Engineer: The target is a DUF1795 domain-containing protein from Nonomuraea: MTVTVPWPNEASPGLRPFQISVPGGWTAIEPPGALIAFLGPERAGFRPNVVVFGERLPEDLPLGDVAEQVLLDLGADSILRPVAPDDPVAIREATVTVEGRGCRHLVLVAGQPDLSAGGLRTVHILLGTQLAGAPDVLPDIFSSFSCE

The starting antibody Fv, numbered sequentially along its heavy (H:) and light (L:) chains, is: VH: EVQLQESGPSLVKPSQTLSLTCSVTGDSITYYYKSWIRKFPGNKLEYMGYISVRGKTKYHPSLKSRISITRDTSKNQYYLQLNSVTTEDTATYYCASGSRGVWGAGTTVTVSS VL: DIVLTQSPATLSVTPGDSVSLSCRASQSVEENLHWYQQKSHESPRLLIKYASTLESGIPSRFSGSGSGTDFTLSINSVETEDFGMYFCQQLYSTPWTFGGGTKLEIK

Here is the predicted structure of the unmutated complex.
Amino acid sequence: MTVTVPWPNEASPGLRPFQISVPGGWTAIEPPGALIAFLGPERAGFRPNVVVFGERLPEDLPLGDVAEQVLLDLGADSILRPVAPDDPVAIREATVTVEGRGCRHLVLVAGQPDLSAGGLRTVHILLGTQLAGAPDVLPDIFSSFSCE
Amino acid sequence: EVQLQESGPSLVKPSQTLSLTCSVTGDSITYYYKSWIRKFPGNKLEYMGYISVRGKTKYHPSLKSRISITRDTSKNQYYLQLNSVTTEDTATYYCASGSRGVWGAGTTVTVSS
Amino acid sequence: DIVLTQSPATLSVTPGDSVSLSCRASQSVEENLHWYQQKSHESPRLLIKYASTLESGIPSRFSGSGSGTDFTLSINSVETEDFGMYFCQQLYSTPWTFGGGTKLEIK
């Protein structure tokens, strides 16, 4: 006897569709290991960008801690925590040197209302990068993020 | 419950390499960055460096030429290697789990002839 | 490197007293300052994150305040289990640094 099992299912919930607004002239691509990336026009030899990841993480990991680990993986020199609470989303900001240039990173981590399975939950992670001192485009992009 | 435990020699001779192991239980070392911190005689604490959840390292500039932090995720362990030690490296060495603020009990290492 | 100066170096009090411990940074660390307690023969214990956020399981008699360069750890009505060393740590800029500590001891 066989059974047909759909995916996603209760054992392995999928990801939720989401929306994000980017400035005109930005290009969307699908890089390996990410859901989508948005690249802005090159300025001063650098393209500002936002990369969106989907992860299945232990449901007891605080969203703010997840955001901090992302920045530490990038070699952050300092991590700035906004005053706002980490619920329903966590935001963190840092500066890091990339190839001799100062870069600013903004991270948003959002927990999803997908079904928990096996002690895991789905999170979306937005990682924004621009040169330090460049006009700040990331907060408006990040505030436009929403899941259905 | 997350617990960290340091292990390694308590006595190391000058010019040798100090090697310590931190064994982590109750959590995977892939969820939080892991640190090495030492406490000198006289209660001065020094942050030596960290290894991130994906293996990126960052070291105190004064140690950068002789420190190495590595890990083995399959054993849930991470390691400190400090080369060319002197008596000024005599300290209690702690491993610690980053954002959680959980430290091991510490291991005292004396550098002496 | 950011230097953290803790004062006083030693604070002698009677249980029931209320006390304040100072940590001063050589430059602004915004709110990225943590407080630790270390009792004799124990590992350090995180008390306060980000200047003022009390860690889970820490008694409410502990509180933290300040931002920028001047920070305070307050203990309202000291208990006998509170005696020991207290350290501040900044995580604003690498290398991350600790203060020299304040010893809280019984009078």

Analyst: Every structure and every effect on binding described here comes from computation, not from an experiment.

Engineer: The first round is H:p.Tyr31Val + H:p.Tyr50Gly. H:Tyr31 rests against the target's Pro58 and Leu61, while H:Tyr50 grazes its Leu72, Gly75 and Ala76 (target residues carry no prefix). What happens to binding?

Analyst: It is predicted to deteriorate, so the starting design remains the incumbent. H:Val31 reaches Leu61 but not Pro58, and H:Gly50 makes no lasting contact. Removing these rings probably leaves the target less well covered.

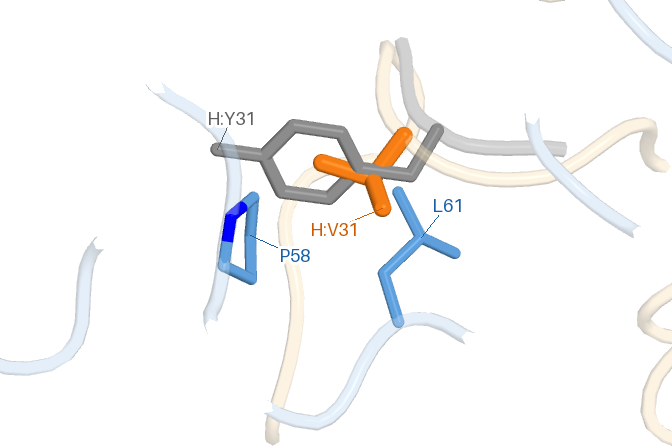
H:p.Tyr31Val beside Pro58 and Leu61, with the old side chain gray, the new one orange and target residues blue. In every panel, a dashed line is a polar contact in that particular model; the text goes by what most predictions agree on, which may be fewer bonds.

Engineer: H:Lys56 lies against Asp73 and Gly75, and L:Tyr92 hydrogen-bonds to Ser78 through its backbone. Would H:p.Lys56Asn + L:p.Tyr92Phe strengthen the grip?

Analyst: Yes, predicted binding strengthens, and this becomes the incumbent. H:Asn56 hydrogen-bonds to Asp73, while L:Phe92 keeps the backbone bond, which needs no hydroxyl. A short amide may meet Asp73 more neatly than a long lysine, though neither substitution is tested alone.

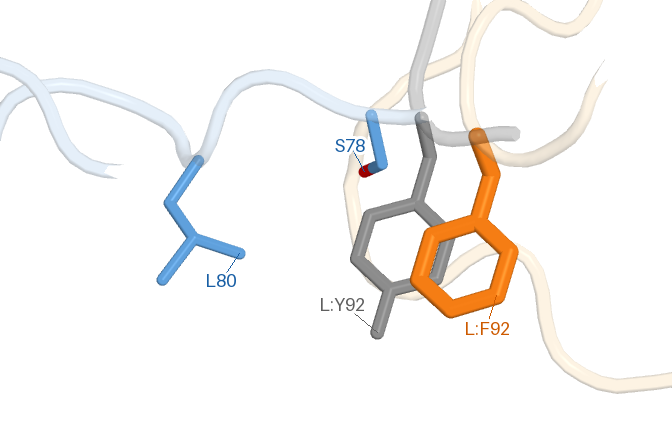
L:p.Tyr92Phe with the target's Ser78 and Leu80.

Engineer: Next is H:p.Tyr31Ile + H:p.Asn56Leu, replacing the ring on Pro58 and Leu61 and the amide bonded to Asp73. Better, worse or a tie?

Analyst: Worse, by prediction. H:Ile31 touches Pro58 and bonds to Gln69 through its backbone, but leaves Leu61. H:Leu56 sits against Asp73 without a hydrogen bond, and a hydrocarbon is probably a poor neighbor for that carboxylate.

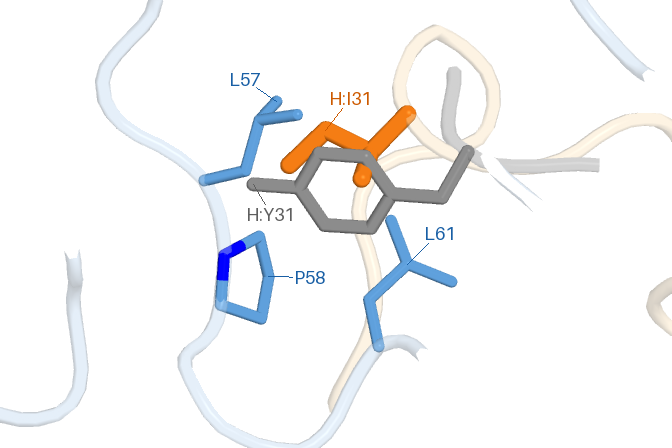
H:p.Tyr31Ile with the target's Leu57, Pro58 and Leu61.

Engineer: H:Lys58, in CDR-H2, bonds to the Gly75 backbone and forms a salt bridge with Asp77. L:Leu91 only brushes Asp77, Ser78 and Ile79. Is H:p.Lys58Tyr + L:p.Leu91Gln likely to strengthen binding?

Analyst: No, it is expected to weaken it greatly. Neither new residue holds a steady contact, and H:Tyr32 loses its bond to Asp65. Tyrosine cannot supply the positive charge that paired with Asp77, which plausibly explains much of the drop.

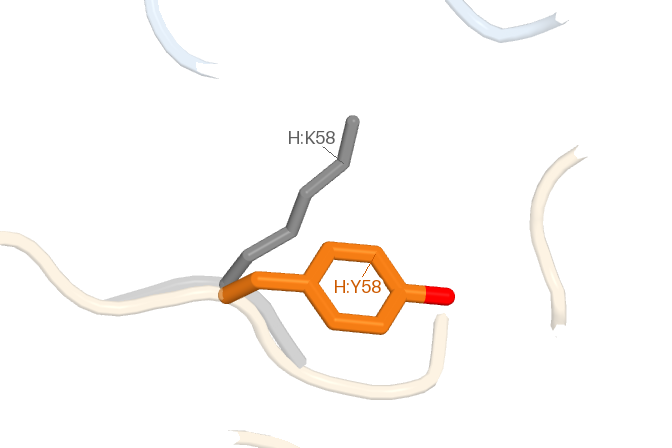
H:p.Lys58Tyr, with the old binder laid onto the new pose and no target residue near enough to draw.

Engineer: Suppose H:p.Arg54Gly + L:p.Glu31Ile were introduced. H:Arg54 leans on Asp73, and L:Glu31 forms a salt bridge with Arg81. What would happen?

Analyst: Modelled binding weakens. H:Gly54 offers Asp73 a backbone hydrogen bond, but L:Ile31 has no stable hold on the target. The lost charge pair and the lost arginine packing could each contribute.

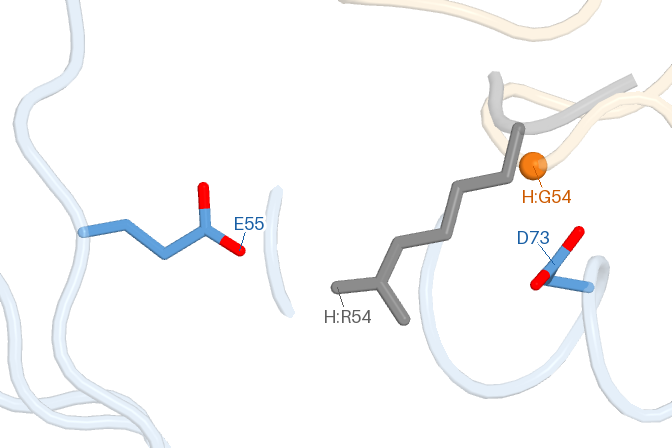
H:p.Arg54Gly with the target's Glu55 and Asp73.

Engineer: H:p.Arg54Ile + L:p.Ser93Glu changes the same arginine on Asp73, plus a serine that skims Asp77. Would it improve on the incumbent?

Analyst: No, it is a large predicted setback. H:Ile54 still meets Asp73 and L:Glu93 hardly reaches Asp77, but H:Asn56 loses its Asp73 bond and H:Tyr50 its bond to the Leu72 backbone. Removing a positive charge and adding a negative one probably suits this acidic surface badly.

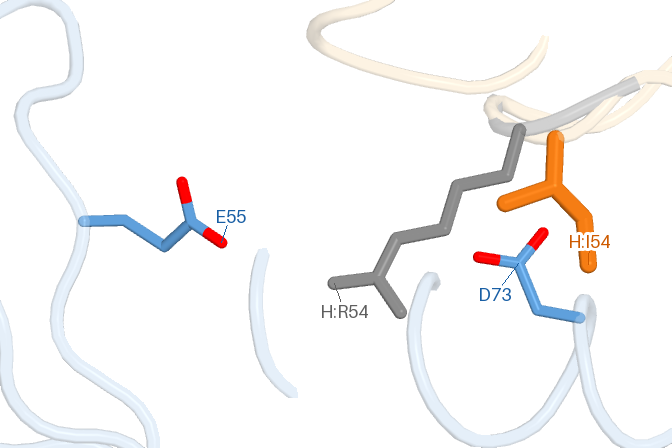
H:p.Arg54Ile with the target's Glu55 and Asp73.

Engineer: H:Asn56 bonds to Asp73, and L:Asn32, in CDR-L1, to Ser78 and the Ile79 backbone. What happens when the binder carries H:p.Asn56His + L:p.Asn32Trp?

Analyst: Predicted binding deteriorates sharply. L:Trp32 keeps the Ile79 bond and spreads over Glu68, Ile79, Leu80, Arg81 and Arg92, while H:His56 rests on Asp73 and Gly75. The asparagines' bonds to Ser78 and Asp73 are gone, and the added bulk apparently cannot make up for them.

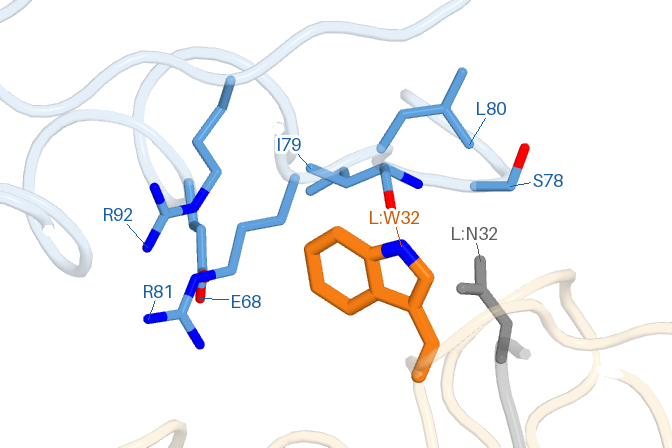
L:p.Asn32Trp among the target's Glu68, Ser78, Ile79, Leu80, Arg81 and Arg92.

Engineer: H:Lys58 holds Gly75 and Asp77, and L:Thr94, in CDR-L3, hydrogen-bonds to Asp77. Would H:p.Lys58Tyr + L:p.Thr94Tyr tighten the grip?

Analyst: No, the computed grip is far weaker. The complex has no reliable arrangement, so new contacts cannot be described. The result fits the earlier loss with H:p.Lys58Tyr, without isolating that substitution.

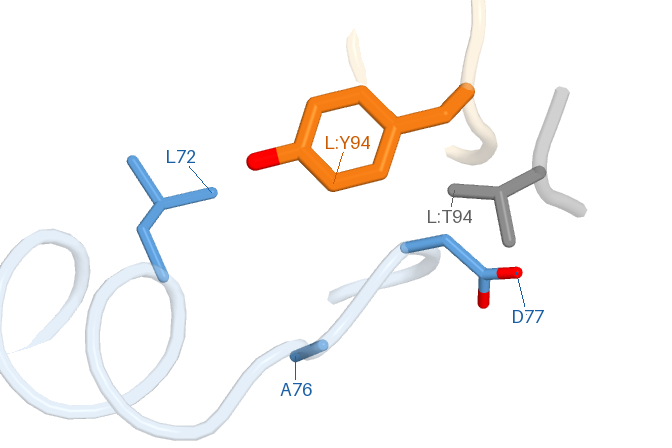
L:p.Thr94Tyr with the target's Leu72, Ala76 and Asp77.

Engineer: H:p.Tyr31Asn + H:p.Val53Pro alters the ring on Pro58 and Leu61 and a valine against Gln69. How would you tag it: better, worse or tie?

Analyst: Far worse, as modelled. H:Asn31 trades its predecessor's packing for a backbone bond to Gln69, and H:Pro53 still touches Gln69. H:Asn56 loses its Asp73 bond, perhaps because proline constrains CDR-H2, and L:Phe92 loses its bond to Ser78.

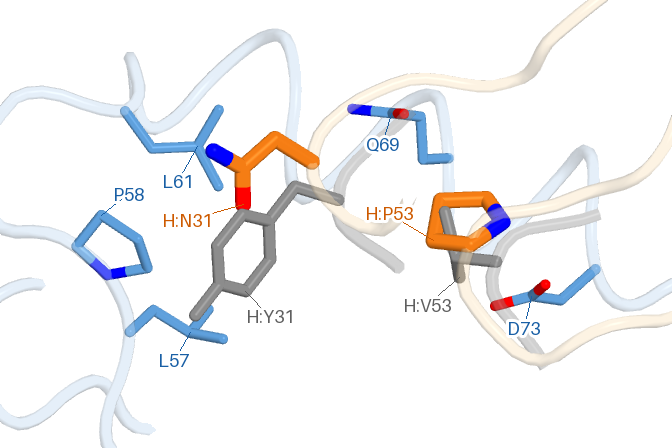
H:p.Tyr31Asn + H:p.Val53Pro with the target's Leu57, Pro58, Leu61, Gln69 and Asp73.

Engineer: H:p.Lys58Leu + L:p.Asn32Thr replaces the lysine on Gly75 and Asp77 and the asparagine on Ser78 and Ile79. Is stronger binding likely?

Analyst: No, much weaker binding is predicted. H:Leu58 merely grazes Ala76 and Asp77, and L:Thr32 keeps the Ile79 bond but not the one to Ser78. Both chains give up polar links to the target's short strand, which likely matters.

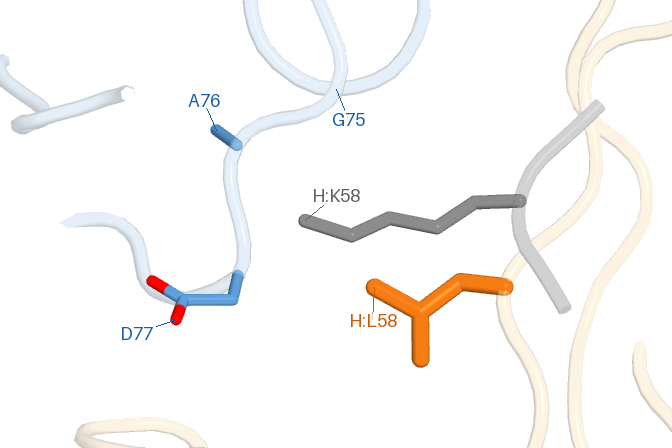
H:p.Lys58Leu with the target's Gly75, Ala76 and Asp77.

Engineer: H:Ser52 and H:Asn56 each hydrogen-bond to Asp73. Suppose the binder had H:p.Ser52Lys + H:p.Asn56Gly. What then?

Analyst: Binding is expected to fall steeply, and no trustworthy pose emerges. Lysine might seem a natural partner for aspartate, but it may be too long for the serine's place, and glycine has no side chain to offer.

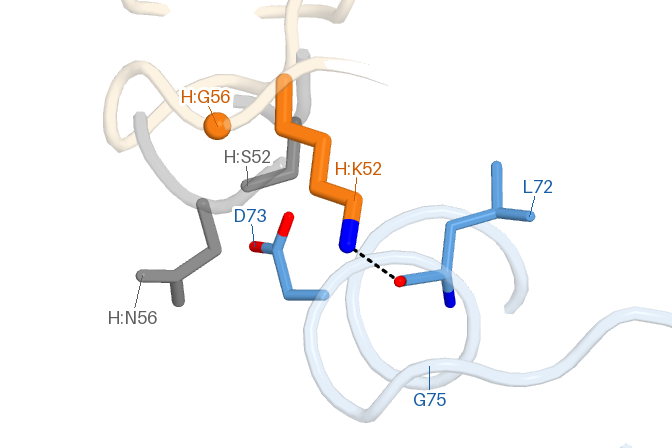
H:p.Ser52Lys + H:p.Asn56Gly with the target's Leu72, Asp73 and Gly75.

Engineer: With H:Asn56 bonded to Asp73 and the L:Phe92 backbone to Ser78, would switching to H:p.Asn56Ser + L:p.Phe92Asn be an improvement?

Analyst: No, the prediction is a setback. H:Ser56 preserves the Asp73 bond, but L:Asn92 only skims Asp77 and Ser78, and L:Asn32 loses its Ile79 bond. An aromatic residue at L:92 may help position the light chain against this strand.

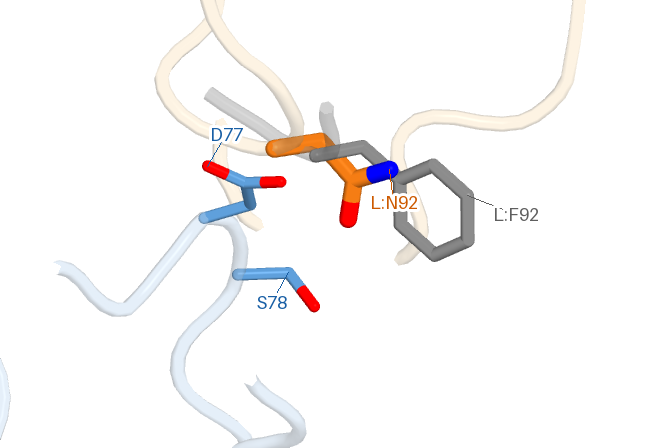
L:p.Phe92Asn with the target's Asp77 and Ser78.

Engineer: H:Tyr32, in CDR-H1, lies against Leu61 and Asp65 and hydrogen-bonds to the latter, while H:Arg54 contacts Asp73. What does H:p.Tyr32Leu + H:p.Arg54Tyr do to binding?

Analyst: It deteriorates greatly in the prediction. H:Leu32 keeps the packing but has no hydroxyl for Asp65, and H:Tyr54 scarcely meets Asp73. Neighboring CDR-H2 contacts also slip, and a new salt bridge from H:Arg100 to Asp65 apparently cannot compensate.

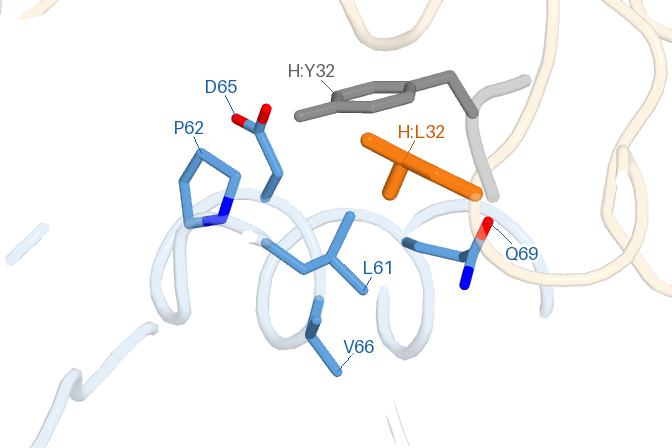
H:p.Tyr32Leu with the target's Leu61, Pro62, Asp65, Val66 and Gln69.

Engineer: H:Ser52 bonds to Asp73, and H:Arg54 presses against it. Would H:p.Ser52Lys + H:p.Arg54Tyr give a firmer hold?

Analyst: No, the predicted hold is much weaker, with a placement too uncertain to read contacts from. Both variants carrying H:Lys52 behave this way, which suggests crowding near Asp73, although each has a second substitution.

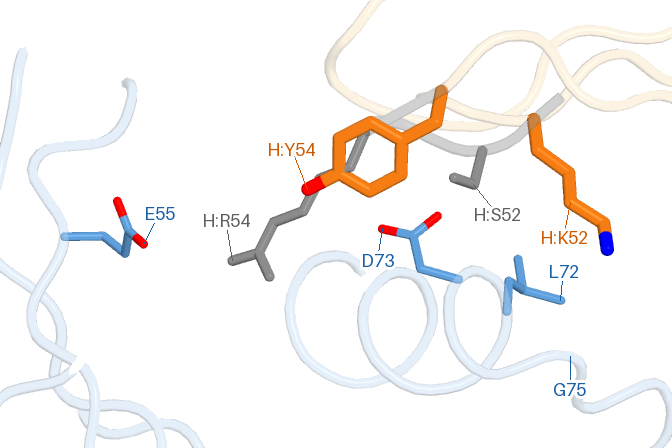
H:p.Ser52Lys + H:p.Arg54Tyr with the target's Glu55, Leu72, Asp73 and Gly75.

Engineer: H:p.Tyr31Arg + L:p.Thr94Phe replaces the tyrosine on Pro58 and Leu61 and the threonine bonded to Asp77. Better, worse or tie?

Analyst: Better, by prediction, making it the new incumbent. H:Arg31 forms a salt bridge with Asp60 in a target loop, which valine, isoleucine and asparagine could not do. L:Phe94 loses the hydrogen bond and only brushes Asp77, while L:Tyr50 gains contact with Leu80 and a bond to the Ile79 backbone. The new charge pair is a plausible cause, but either substitution could be responsible.

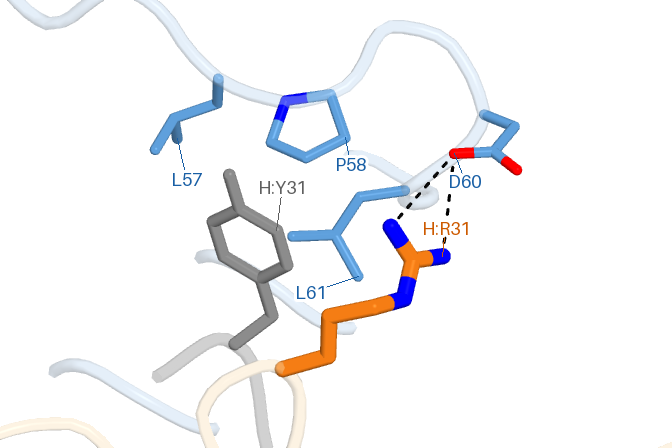
H:p.Tyr31Arg with the target's Leu57, Pro58, Asp60 and Leu61.

Engineer: H:Arg31 now pairs with Asp60, and H:Tyr32 still engages Leu61 and Asp65. Is H:p.Arg31Tyr + H:p.Tyr32Leu likely to help binding?

Analyst: No, computed binding is far weaker. H:Tyr31 settles on Leu57 and Pro58, and H:Leu32 again packs without bonding to Asp65. The Asp60 salt bridge disappears, as do those from H:Arg54 to Glu55 and L:Glu31 to Arg81. Losing these polar links probably outweighs the new bonds from L:Tyr50 to Glu68 and Arg92.

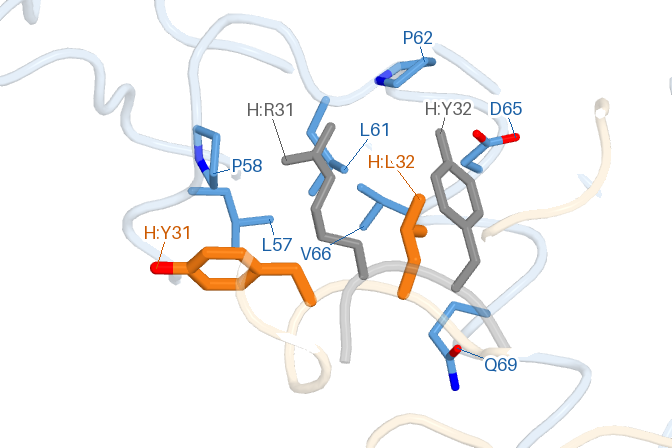
H:p.Arg31Tyr + H:p.Tyr32Leu with target residues including Leu57, Pro58, Leu61 and Asp65.

Engineer: Which design is best overall?

Analyst: The incumbent carrying H:p.Tyr31Arg + H:p.Lys56Asn + L:p.Tyr92Phe + L:p.Thr94Phe. Its interface is confidently modelled, and its predicted binding is far better than the starting design's. Its sequence is: VH: EVQLQESGPSLVKPSQTLSLTCSVTGDSITRYYKSWIRKFPGNKLEYMGYISVRGNTKYHPSLKSRISITRDTSKNQYYLQLNSVTTEDTATYYCASGSRGVWGAGTTVTVSS VL: DIVLTQSPATLSVTPGDSVSLSCRASQSVEENLHWYQQKSHESPRLLIKYASTLESGIPSRFSGSGSGTDFTLSINSVETEDFGMYFCQQLFSFPWTFGGGTKLEIK

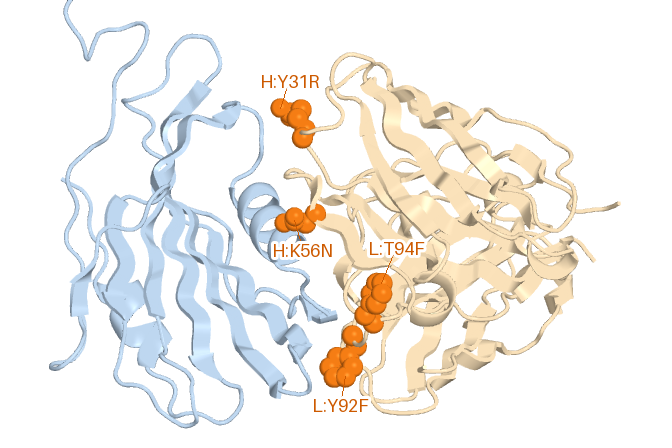
The whole final complex, with the target pale blue, the binder pale orange and side chains that differ from the start as orange spheres.

Engineer: What does this target want from a binder?

Analyst: The predictions favor positive charges and well-placed hydrogen-bond donors along its acidic surface. H:Arg31 pairs with Asp60, H:Arg54 with Glu55, and H:Lys58 with Asp77. On the helix, Asp73 suits small polar side chains such as H:Ser52 and H:Asn56, Asp65 suits the hydroxyl of H:Tyr32, and Leu72 is covered by the rings of H:Tyr33, H:Tyr50 and L:Trp96.

In the light chain, they favor the amide of L:Asn32 for Ser78 and Ile79, the acid of L:Glu31 for Arg81, the ring of L:Tyr50 along Ile79 to Pro82, and probably an aromatic residue at L:92.

They disfavor lysine at H:52, uncharged replacements at H:54 or H:58, leucine at H:32, an added acid near Asp77, and trading the hydrogen bonds at H:56 or L:32 for bulk. Because the substitutions come in pairs, each single-position preference remains an inference.